Client: The target is a helix-turn-helix transcriptional regulator from Streptomyces, a family that typically binds DNA to control genes.
Target sequence: MPPVRTSNNRTLRDIAGEAREVIERGVEDPDISPVLIARTLGISVRTLHRSFSTTGESVMALVRRRRLQKAHEDLVQSGDIAKVSEIAARWLFSDASHFIRNFKSIYGATPAAYLRSLKNTRDS
The binder is a nanobody, and the starting design is the first lead.
Starting design: QVQLVESGGGLVQSGDSLRLSCTASGRTSGIAYMGWYRQAPGKRRELVADIDTDGSTGYADSVKGRFTISRDNTKDTVYLQMNSLKPEDTAVYYCNAFDAEDEVYYWGKGTQVTVSS

Co-folded model of the target and the binder:
């Protein structure tokens, strides 16, 4: 059932906010998709994509960014570069190389270099 | 990589019509919908109209009945027919496309529409 159209209570900004909440709850779900998110919100996939058009990233780009942030938290908490492949798999990156590229894009260094920087700072 | 090029903007009088066009070039096979947004000075960019590959359209309430969006999928081109223009329609009009395969939004550089009273 679409939102009540006569009242126009549900803006594209409202929908984007609702979608972010669904994504946060489902970030570990390997089956999360625009279709699943739209169904959860009772809207069309088209409406979902429209709600993200001015935010600077797509729905699935947000899912991937949230997963990268979770992987970053796991990496920092473990402090162990040997865990990179395990962490990438947990957060559903297709392979370690894809994870490393995305991590470097956001955090400015590879996971290995990032951890060394943190360890040197804390140990000094 | 997709580029969007708009044309058809200009200065017109209240009550006049304009037709905007936008052509997508590059790898366009993944484009799921195209549309038009507009931004007046000091305001947020807002949806005007969009159209998907099966021809389903959406319009902002402020333009319903006056504007018509259409799409020629064989040319990767969308058109916005703007009738009964009002000074409130004055804005930069941006073409927008969403590529569902790459999950990327593309934007044109915009075309100015100015409606004098």
């Amino acid at each position: 059932m679409p939102p009540v159209r006569t009242s126009n209570n549900r803006t594209l900004r409202d929908i984007a906010g609702e979608a972010r909440e669904v994504i946060e709850r489902g970030v570990e779900d390997p089956d999360i998709s625009p279709v699943l998110i739209a169904r959860t919100l009772g809207i069309s996939v088209r409406t979902l994509h429209r709600s993200f058009s001015t935010t600077g990233e797509s729905v699935m780009a947000l899912v991937r960014r949230r997963r990268l942030q979770k992987a970053h938290e796991d990496l920092v908490q473990s402090g162990d570069i040997a865990k990179v492949s395990e962490i990438a798999a947990r957060w559903l990156f297709s392979d370690a190389s894809h994870f490393i590229r995305n991590f470097k894009s956001i955090y400015g260094a590879t996971p290995a270099a990032y951890l060394r920087s943190l360890k040197n700072t804390r140990d000094s | 990589q997709v580029q969007l090029v708009e044309s058809g903007g200009g200065l017109v009088q209240s009550g006049d019509s304009l037709r905007l066009s936008c052509t997508a070039s590059g790898r366009t096979s993944g484009i799921a919908y195209m549309g038009w947004y507009r931004q007046a000075p000091g305001k947020r960019r807002e949806l005007v109209a969009d159209i998907d590959t099966d021809g389903s359209t959406g319009y902002a309430d402020s333009v319903k009945g006056r504007f018509t969006i259409s799409r020629d999928n064989t040319k990767d081109t969308v058109y916005l027919q703007m009738n009964s223009l009002k000074p409130e329609d004055t804005a930069v009009y941006y073409c927008n496309a969403f590529d569902a395969e790459d999950e990327v939004y593309y934007w044109g550089k915009g075309t100015q529409v100015t409606v004098s009273s």
How does it sit on the target?

Consultant: First, a caution: the structures are computed, and each verdict on binding rests on a score predicted for the interface, not on a measurement. Residues are counted straight along each chain.

The modelled site is mostly helical, with the target's Arg46, His49, Arg50 and Ser53 near its centre and Thr54, Glu57 and Ser58 in adjoining loops. From the binder's CDR2, Asp50 forms salt bridges with Arg46 and Arg50, Asp52 forms one with Arg46, and the backbones of Asp50 and Ser56 hydrogen-bond to Arg46. Tyr33 in CDR1 lies against His49 and Arg50. In CDR3, Phe98 touches His49, Glu103 pairs with Arg64 and touches Met60, and Tyr105 covers His49, Phe52, Ser53 and Ser58 while its side chain hydrogen-bonds to the backbone of His49. Framework residues Tyr37, Leu47 and Trp107 add contacts at the rim. Binder Arg44 sits near the target's Arg13, a pairing of like charges.

Client: The first mutant carries G58D and Y105H. Gly58, in CDR2, only grazes Arg46; Tyr105 has the broad CDR3 contact you describe. What happens?

Consultant: It scores below the starting design, which stays the current lead. Neither new side chain settles into a reliable position, so the contacts can't explain the result. Histidine is smaller than tyrosine and may cover the patch less well, but G58D changes too, and the two effects can't be separated.

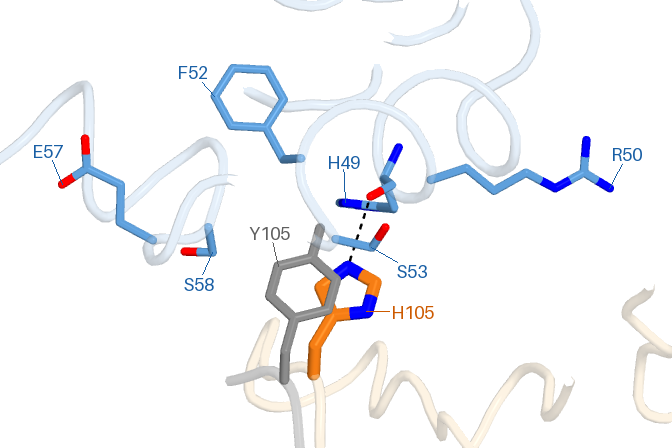
Y105H, with the old side chain gray, the new one orange and the target's His49, Arg50, Phe52, Ser53, Glu57 and Ser58 blue. Here and below, any dashes link polar atoms that lie close in one sampled model; the discussion ignores those that don't recur across predictions.

Client: Next, T57A is paired with Y105H. Thr57 is a CDR2 residue with a marginal touch on Arg46, and Tyr105 is as before.

Consultant: This mutant also scores below the current lead, so nothing is carried forward. Again the model places neither replacement with confidence. Y105H is common to both mutants, which makes it a reasonable suspect, but neither tests it alone.

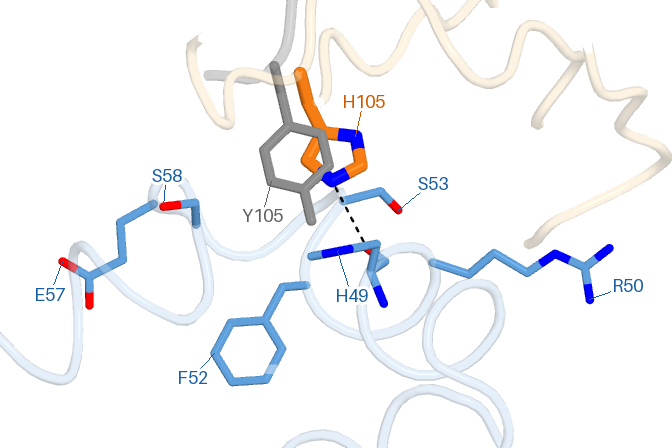
Y105H beside the target's His49, Arg50, Phe52, Ser53, Glu57 and Ser58.

Client: Now G58M with E103D. Gly58 offers Arg46 almost nothing, while Glu103 pairs with Arg64 and touches Met60. Does a shorter acid still reach?

Consultant: It appears to. The mutant scores above the starting design and becomes the current lead, so Met58 and Asp103 are both kept. Asp103 holds the salt bridge to Arg64 and adds a hydrogen bond to Ser58, though it gives up Met60. Met58 now lies against Arg46, where Asp52 and Ser56 also gain contacts. A larger side chain at 58 probably fills space that glycine leaves empty, but the gain belongs to the pair.

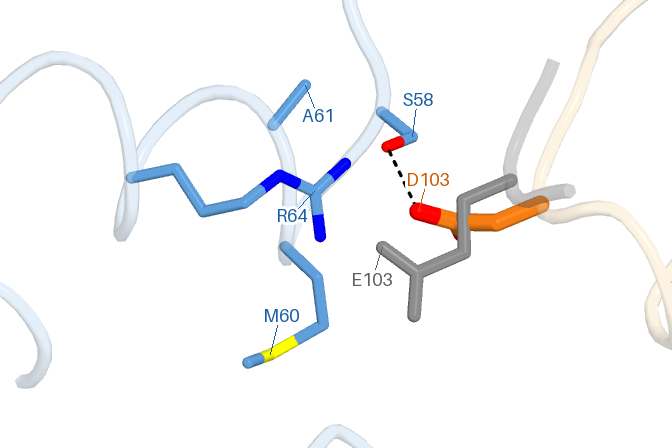
E103D beside the target's Ser58, Met60, Ala61 and Arg64.

Client: On that lead, the next mutant has Y33Q and D103Q. Tyr33 lies across Arg46, His49 and Arg50; Asp103 binds Ser58 and Arg64.

Consultant: It scores far below the current lead, and both replacements are dropped. Neither glutamine has a dependable modelled position. The likely cost is an aromatic ring at 33 and a negative charge facing Arg64 at 103, because glutamine supplies neither. How the loss divides between them is unknown.

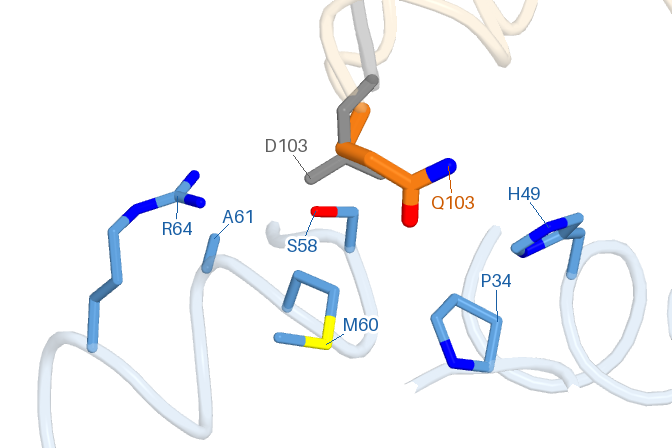
D103Q beside the target's Pro34, His49, Ser58, Met60, Ala61 and Arg64.

Client: What about Y33F and M58E? Tyr33 has the same three contacts, and Met58 rests on Arg46.

Consultant: That mutant scores above the current lead and replaces it, so Phe33 and Glu58 go forward. Phe33 keeps contact with Arg46, His49 and Arg50, which suggests the ring matters more there than the hydroxyl. Glu58 shifts to Arg50, where an acid suits a positive partner. One peripheral contact, binder Arg45 on the target's Thr54, disappears. The two replacements share the credit.

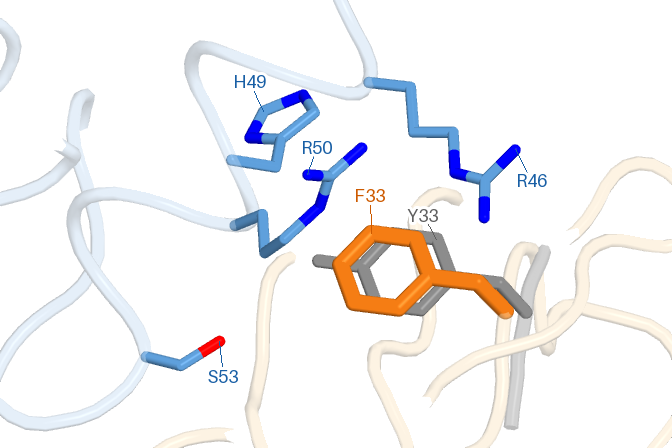
Y33F beside the target's Arg46, His49, Arg50 and Ser53.

Client: The following mutant has E58I and Y105F. Glu58 touches Arg50, and Tyr105 still has its hydrogen bond to the His49 backbone and its wide contact.

Consultant: It scores far below the current lead, which is unchanged. Ile58 still touches Arg50 but has no charge to offer it. Phe105 keeps Phe52 and Ser53, yet loses the hydrogen bond and the contacts with His49 and Ser58. Phenylalanine lacks tyrosine's hydroxyl, a plausible part of the loss, though E58I may contribute.

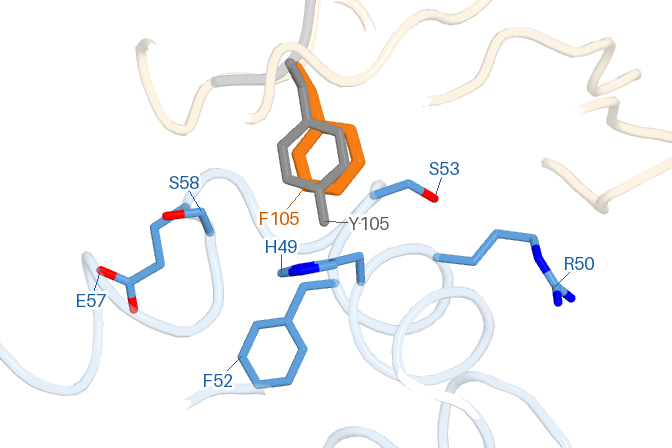
Y105F beside the target's His49, Arg50, Phe52, Ser53, Glu57 and Ser58.

Client: Two neighbours in CDR2 change next: D50N and I51V. Asp50 forms salt bridges with Arg46 and Arg50; Ile51 makes only slight contact with Arg46.

Consultant: The outcome is a score far below the current lead, so Asp50 and Ile51 remain. Neither new side chain is placed reliably. Asparagine is close to aspartate in size but neutral, so the probable loss is the charge facing two arginines. I51V is a small change, though it can't be ruled out as a contributor.

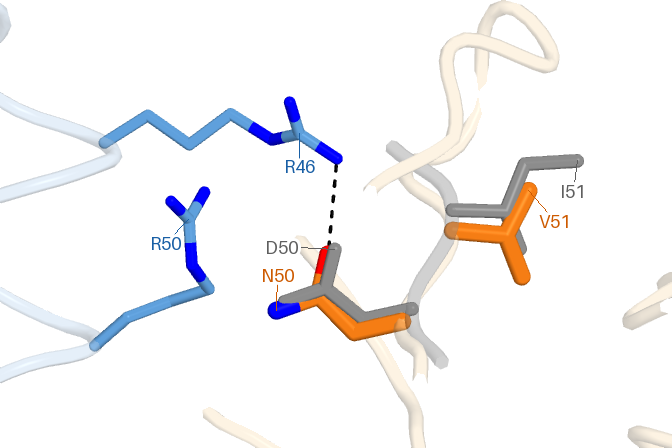
D50N and I51V beside the target's Arg46 and Arg50.

Client: Then D52M comes with D103Q. Asp52 touches Arg46 and forms a salt bridge with it, and Asp103 binds Ser58 and Arg64.

Consultant: The mutant scores far below the current lead and is set aside. Met52 still touches Arg46, but without a salt bridge. Gln103 reaches Ser58 through its backbone and touches Met60, while the Arg64 pairing is gone. Phe33 also loses Arg46. Two acids facing arginines vanish together, which is a likely reason, but their shares are unclear.

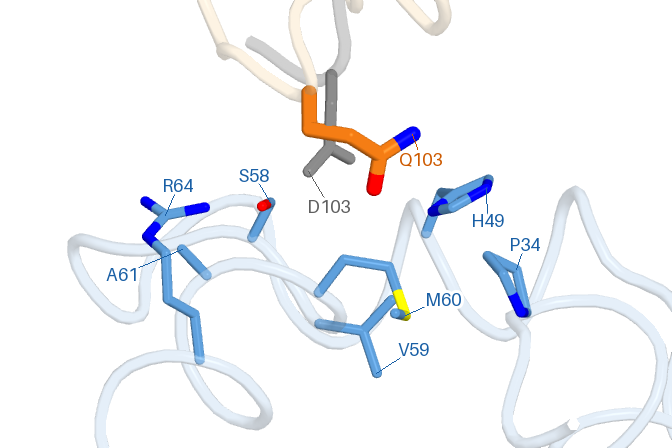
D103Q beside the target's Pro34, His49, Ser58, Val59, Met60, Ala61 and Arg64.

Client: N96D and Y105H are next. Asn96, in CDR3, has a faint contact with Ser53; Tyr105 is unchanged in the lead.

Consultant: This one scores far below the current lead, so neither replacement is kept. Asp96 has the same faint contact as Asn96. His105 does keep the hydrogen bond to the His49 backbone, but of the wider contact only Ser53 remains, and Tyr37 loses Thr54. The hydrogen bond alone therefore seems insufficient, and the smaller ring may cover too little. N96D still clouds the comparison.

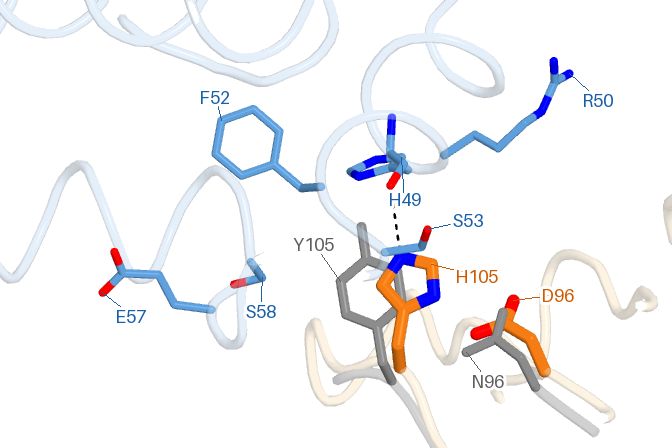
Y105H and N96D beside the target's His49, Arg50, Phe52, Ser53, Glu57 and Ser58.

Client: How does T57W with F98Y fare? Thr57 has its marginal touch on Arg46, and Phe98 lies against His49.

Consultant: It scores level with the current lead, which stays in place. Tyr98 keeps its contact with His49 and adds a hydrogen bond to it, while Trp57 finds no stable contact and the Ser56 side chain loses its hydrogen bond to Arg46. The gain and the loss may offset each other, but the contacts don't prove it.

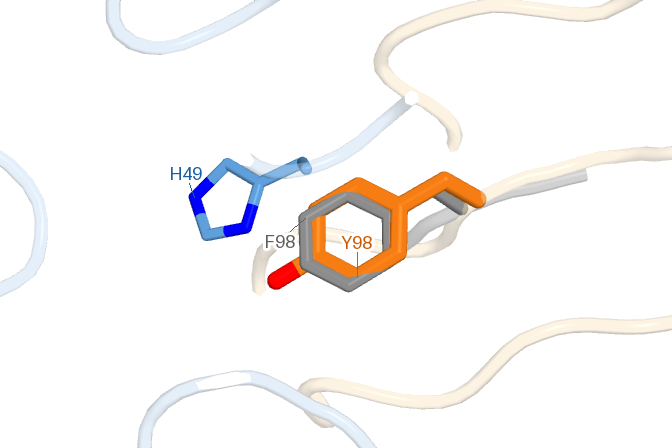
F98Y beside the target's His49.

Client: F33Y restores the original tyrosine, and D52G comes with it. Phe33 touches Arg46, His49 and Arg50; Asp52 holds its salt bridge to Arg46.

Consultant: The mutant neither gains nor loses appreciably, so Phe33 and Asp52 stay. Tyr33 touches Arg46 and His49 and hydrogen-bonds to the backbone of Arg50. Gly52 has scarcely any contact with Arg46. Either aromatic ring seems acceptable at 33, and the lost salt bridge at 52 carries no visible net penalty in this pairing.

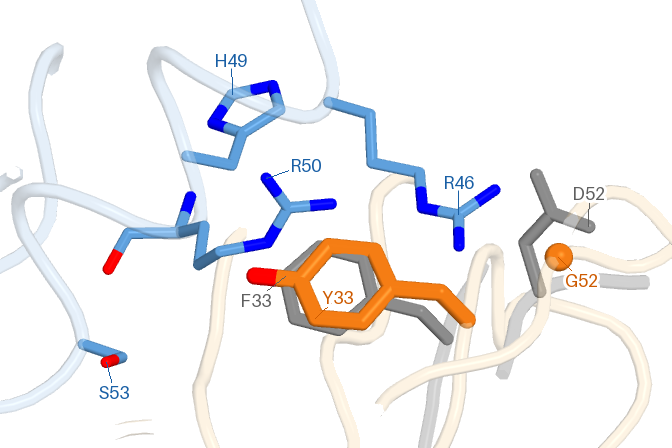
F33Y and D52G beside the target's Arg46, His49, Arg50 and Ser53.

Client: D52E and Y105T follow. Asp52 has its salt bridge to Arg46, and Tyr105 its contacts with His49, Phe52, Ser53 and Ser58.

Consultant: The score falls far below the current lead, and both replacements are rejected. Neither has a trustworthy modelled position. Glu52 keeps the negative charge, whereas Thr105 is much smaller than tyrosine and has no ring, so position 105 looks the likelier source of the loss. That is an inference, not a separate test.

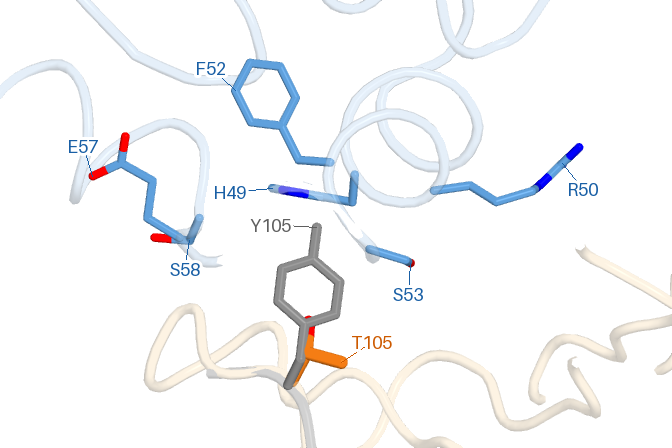
Y105T, laid onto the earlier design's pose, beside the target's His49, Arg50, Phe52, Ser53, Glu57 and Ser58.

Client: In the next mutant, F98H and Y105I both alter CDR3. Phe98 rests on His49, and Tyr105 spans the patch beside it.

Consultant: It scores far below the current lead, so Phe98 and Tyr105 remain. The model settles on no position for either replacement. Isoleucine is greasy but has neither ring nor hydroxyl, which may leave it a poor stand-in for tyrosine. What F98H adds to the loss is unknown.

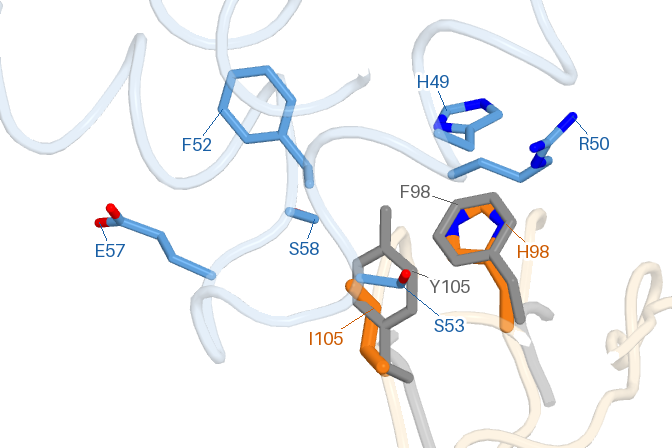
Y105I and F98H beside the target's His49, Arg50, Phe52, Ser53, Glu57 and Ser58.

Client: Now S56G and T57A, side by side in CDR2. Ser56 hydrogen-bonds to Arg46 through both backbone and side chain; Thr57 grazes the same arginine.

Consultant: This mutant scores above the current lead and takes its place, carrying Gly56 and Ala57 forward. Gly56 keeps the backbone hydrogen bond, and Ala57 the slight touch. Glu58 gains contact with Arg46, while Phe33 loses Arg50. Smaller neighbours may give Glu58 more room, but the two replacements aren't separated.

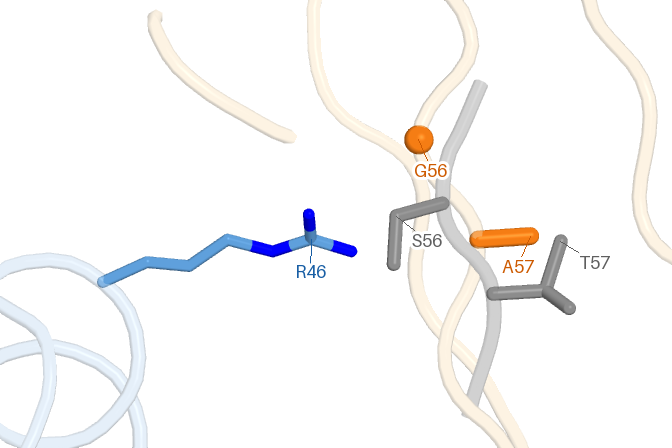
S56G and T57A beside the target's Arg46.

Client: N96D returns, this time with Y105Q. Asn96 has its faint contact with Ser53, and Tyr105 its full set.

Consultant: The result is far below the current lead, which doesn't change. Neither side chain is placed with any certainty. Glutamine is polar but has no aromatic ring, a likely handicap at 105. N96D remains untested on its own.

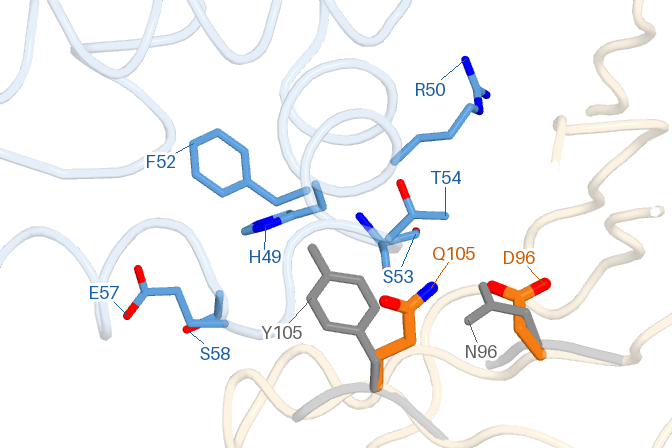
Y105Q and N96D, laid onto the earlier design's pose, beside the target's His49, Arg50, Phe52, Ser53, Thr54, Glu57 and Ser58.

Client: And D50E with G56L? Asp50 has its two salt bridges and a backbone hydrogen bond to Arg46; Gly56 has a backbone hydrogen bond to Arg46.

Consultant: It scores about the same as the current lead, so Asp50 and Gly56 are retained. Glu50 reproduces every Asp50 contact, consistent with a need for negative charge. Leu56 keeps the backbone hydrogen bond, but Glu58 loses Arg46.

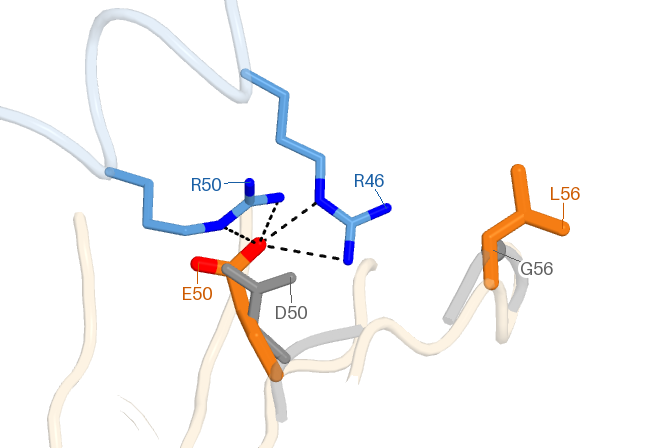
D50E and G56L beside the target's Arg46 and Arg50.

Client: Which design is best overall, then?

Consultant: The one carrying Y33F, S56G, T57A, G58E and E103D, which scores far above the starting design. Its modelled interface is held with moderate confidence.
Final design: QVQLVESGGGLVQSGDSLRLSCTASGRTSGIAFMGWYRQAPGKRRELVADIDTDGGAEYADSVKGRFTISRDNTKDTVYLQMNSLKPEDTAVYYCNAFDAEDDVYYWGKGTQVTVSS

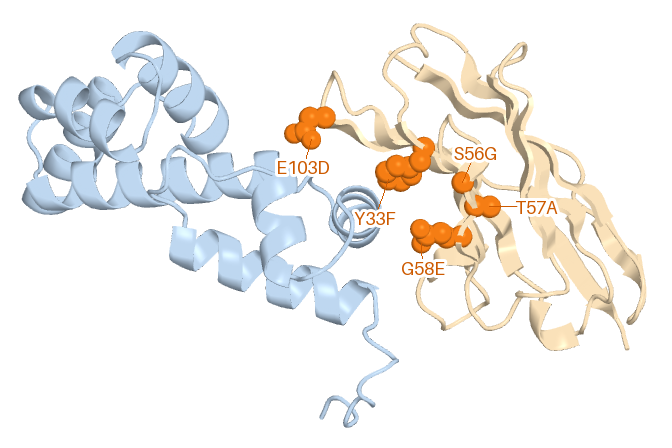
The whole final complex, with the target pale blue, the binder pale orange and the side chains that differ from the start shown as orange spheres.

Client: What does this target want from a binder?

Consultant: The predictions favor acids facing its arginines and aromatic rings over His49 and its surroundings.

At binder position 50, keep a negative charge toward Arg46 and Arg50: glutamate holds level, while the mutant with asparagine falls far behind. At 103, aspartate suits Arg64 and Ser58, and both mutants with neutral glutamine lose heavily. At 58, glutamate is in the best design, although methionine also appears in a winning pair and aspartate in a losing one. Position 52 is less certain, since glycine holds level in one pairing.

Tyrosine at 105 is the most consistent feature. Histidine, phenylalanine, threonine, isoleucine and glutamine all appear only in losing mutants, though never alone. Its combination of ring and hydroxyl is the safest choice. Position 33 wants an aromatic, either phenylalanine or tyrosine, and 98 accepts the same two.

At 56 and 57, small residues accompany a gain, but bulk there isn't clearly harmful. Avoid removing charge at 50 or 103, or trading the ring at 33 for a merely polar chain. Because every mutant changes two positions, each lesson deserves a single-replacement test.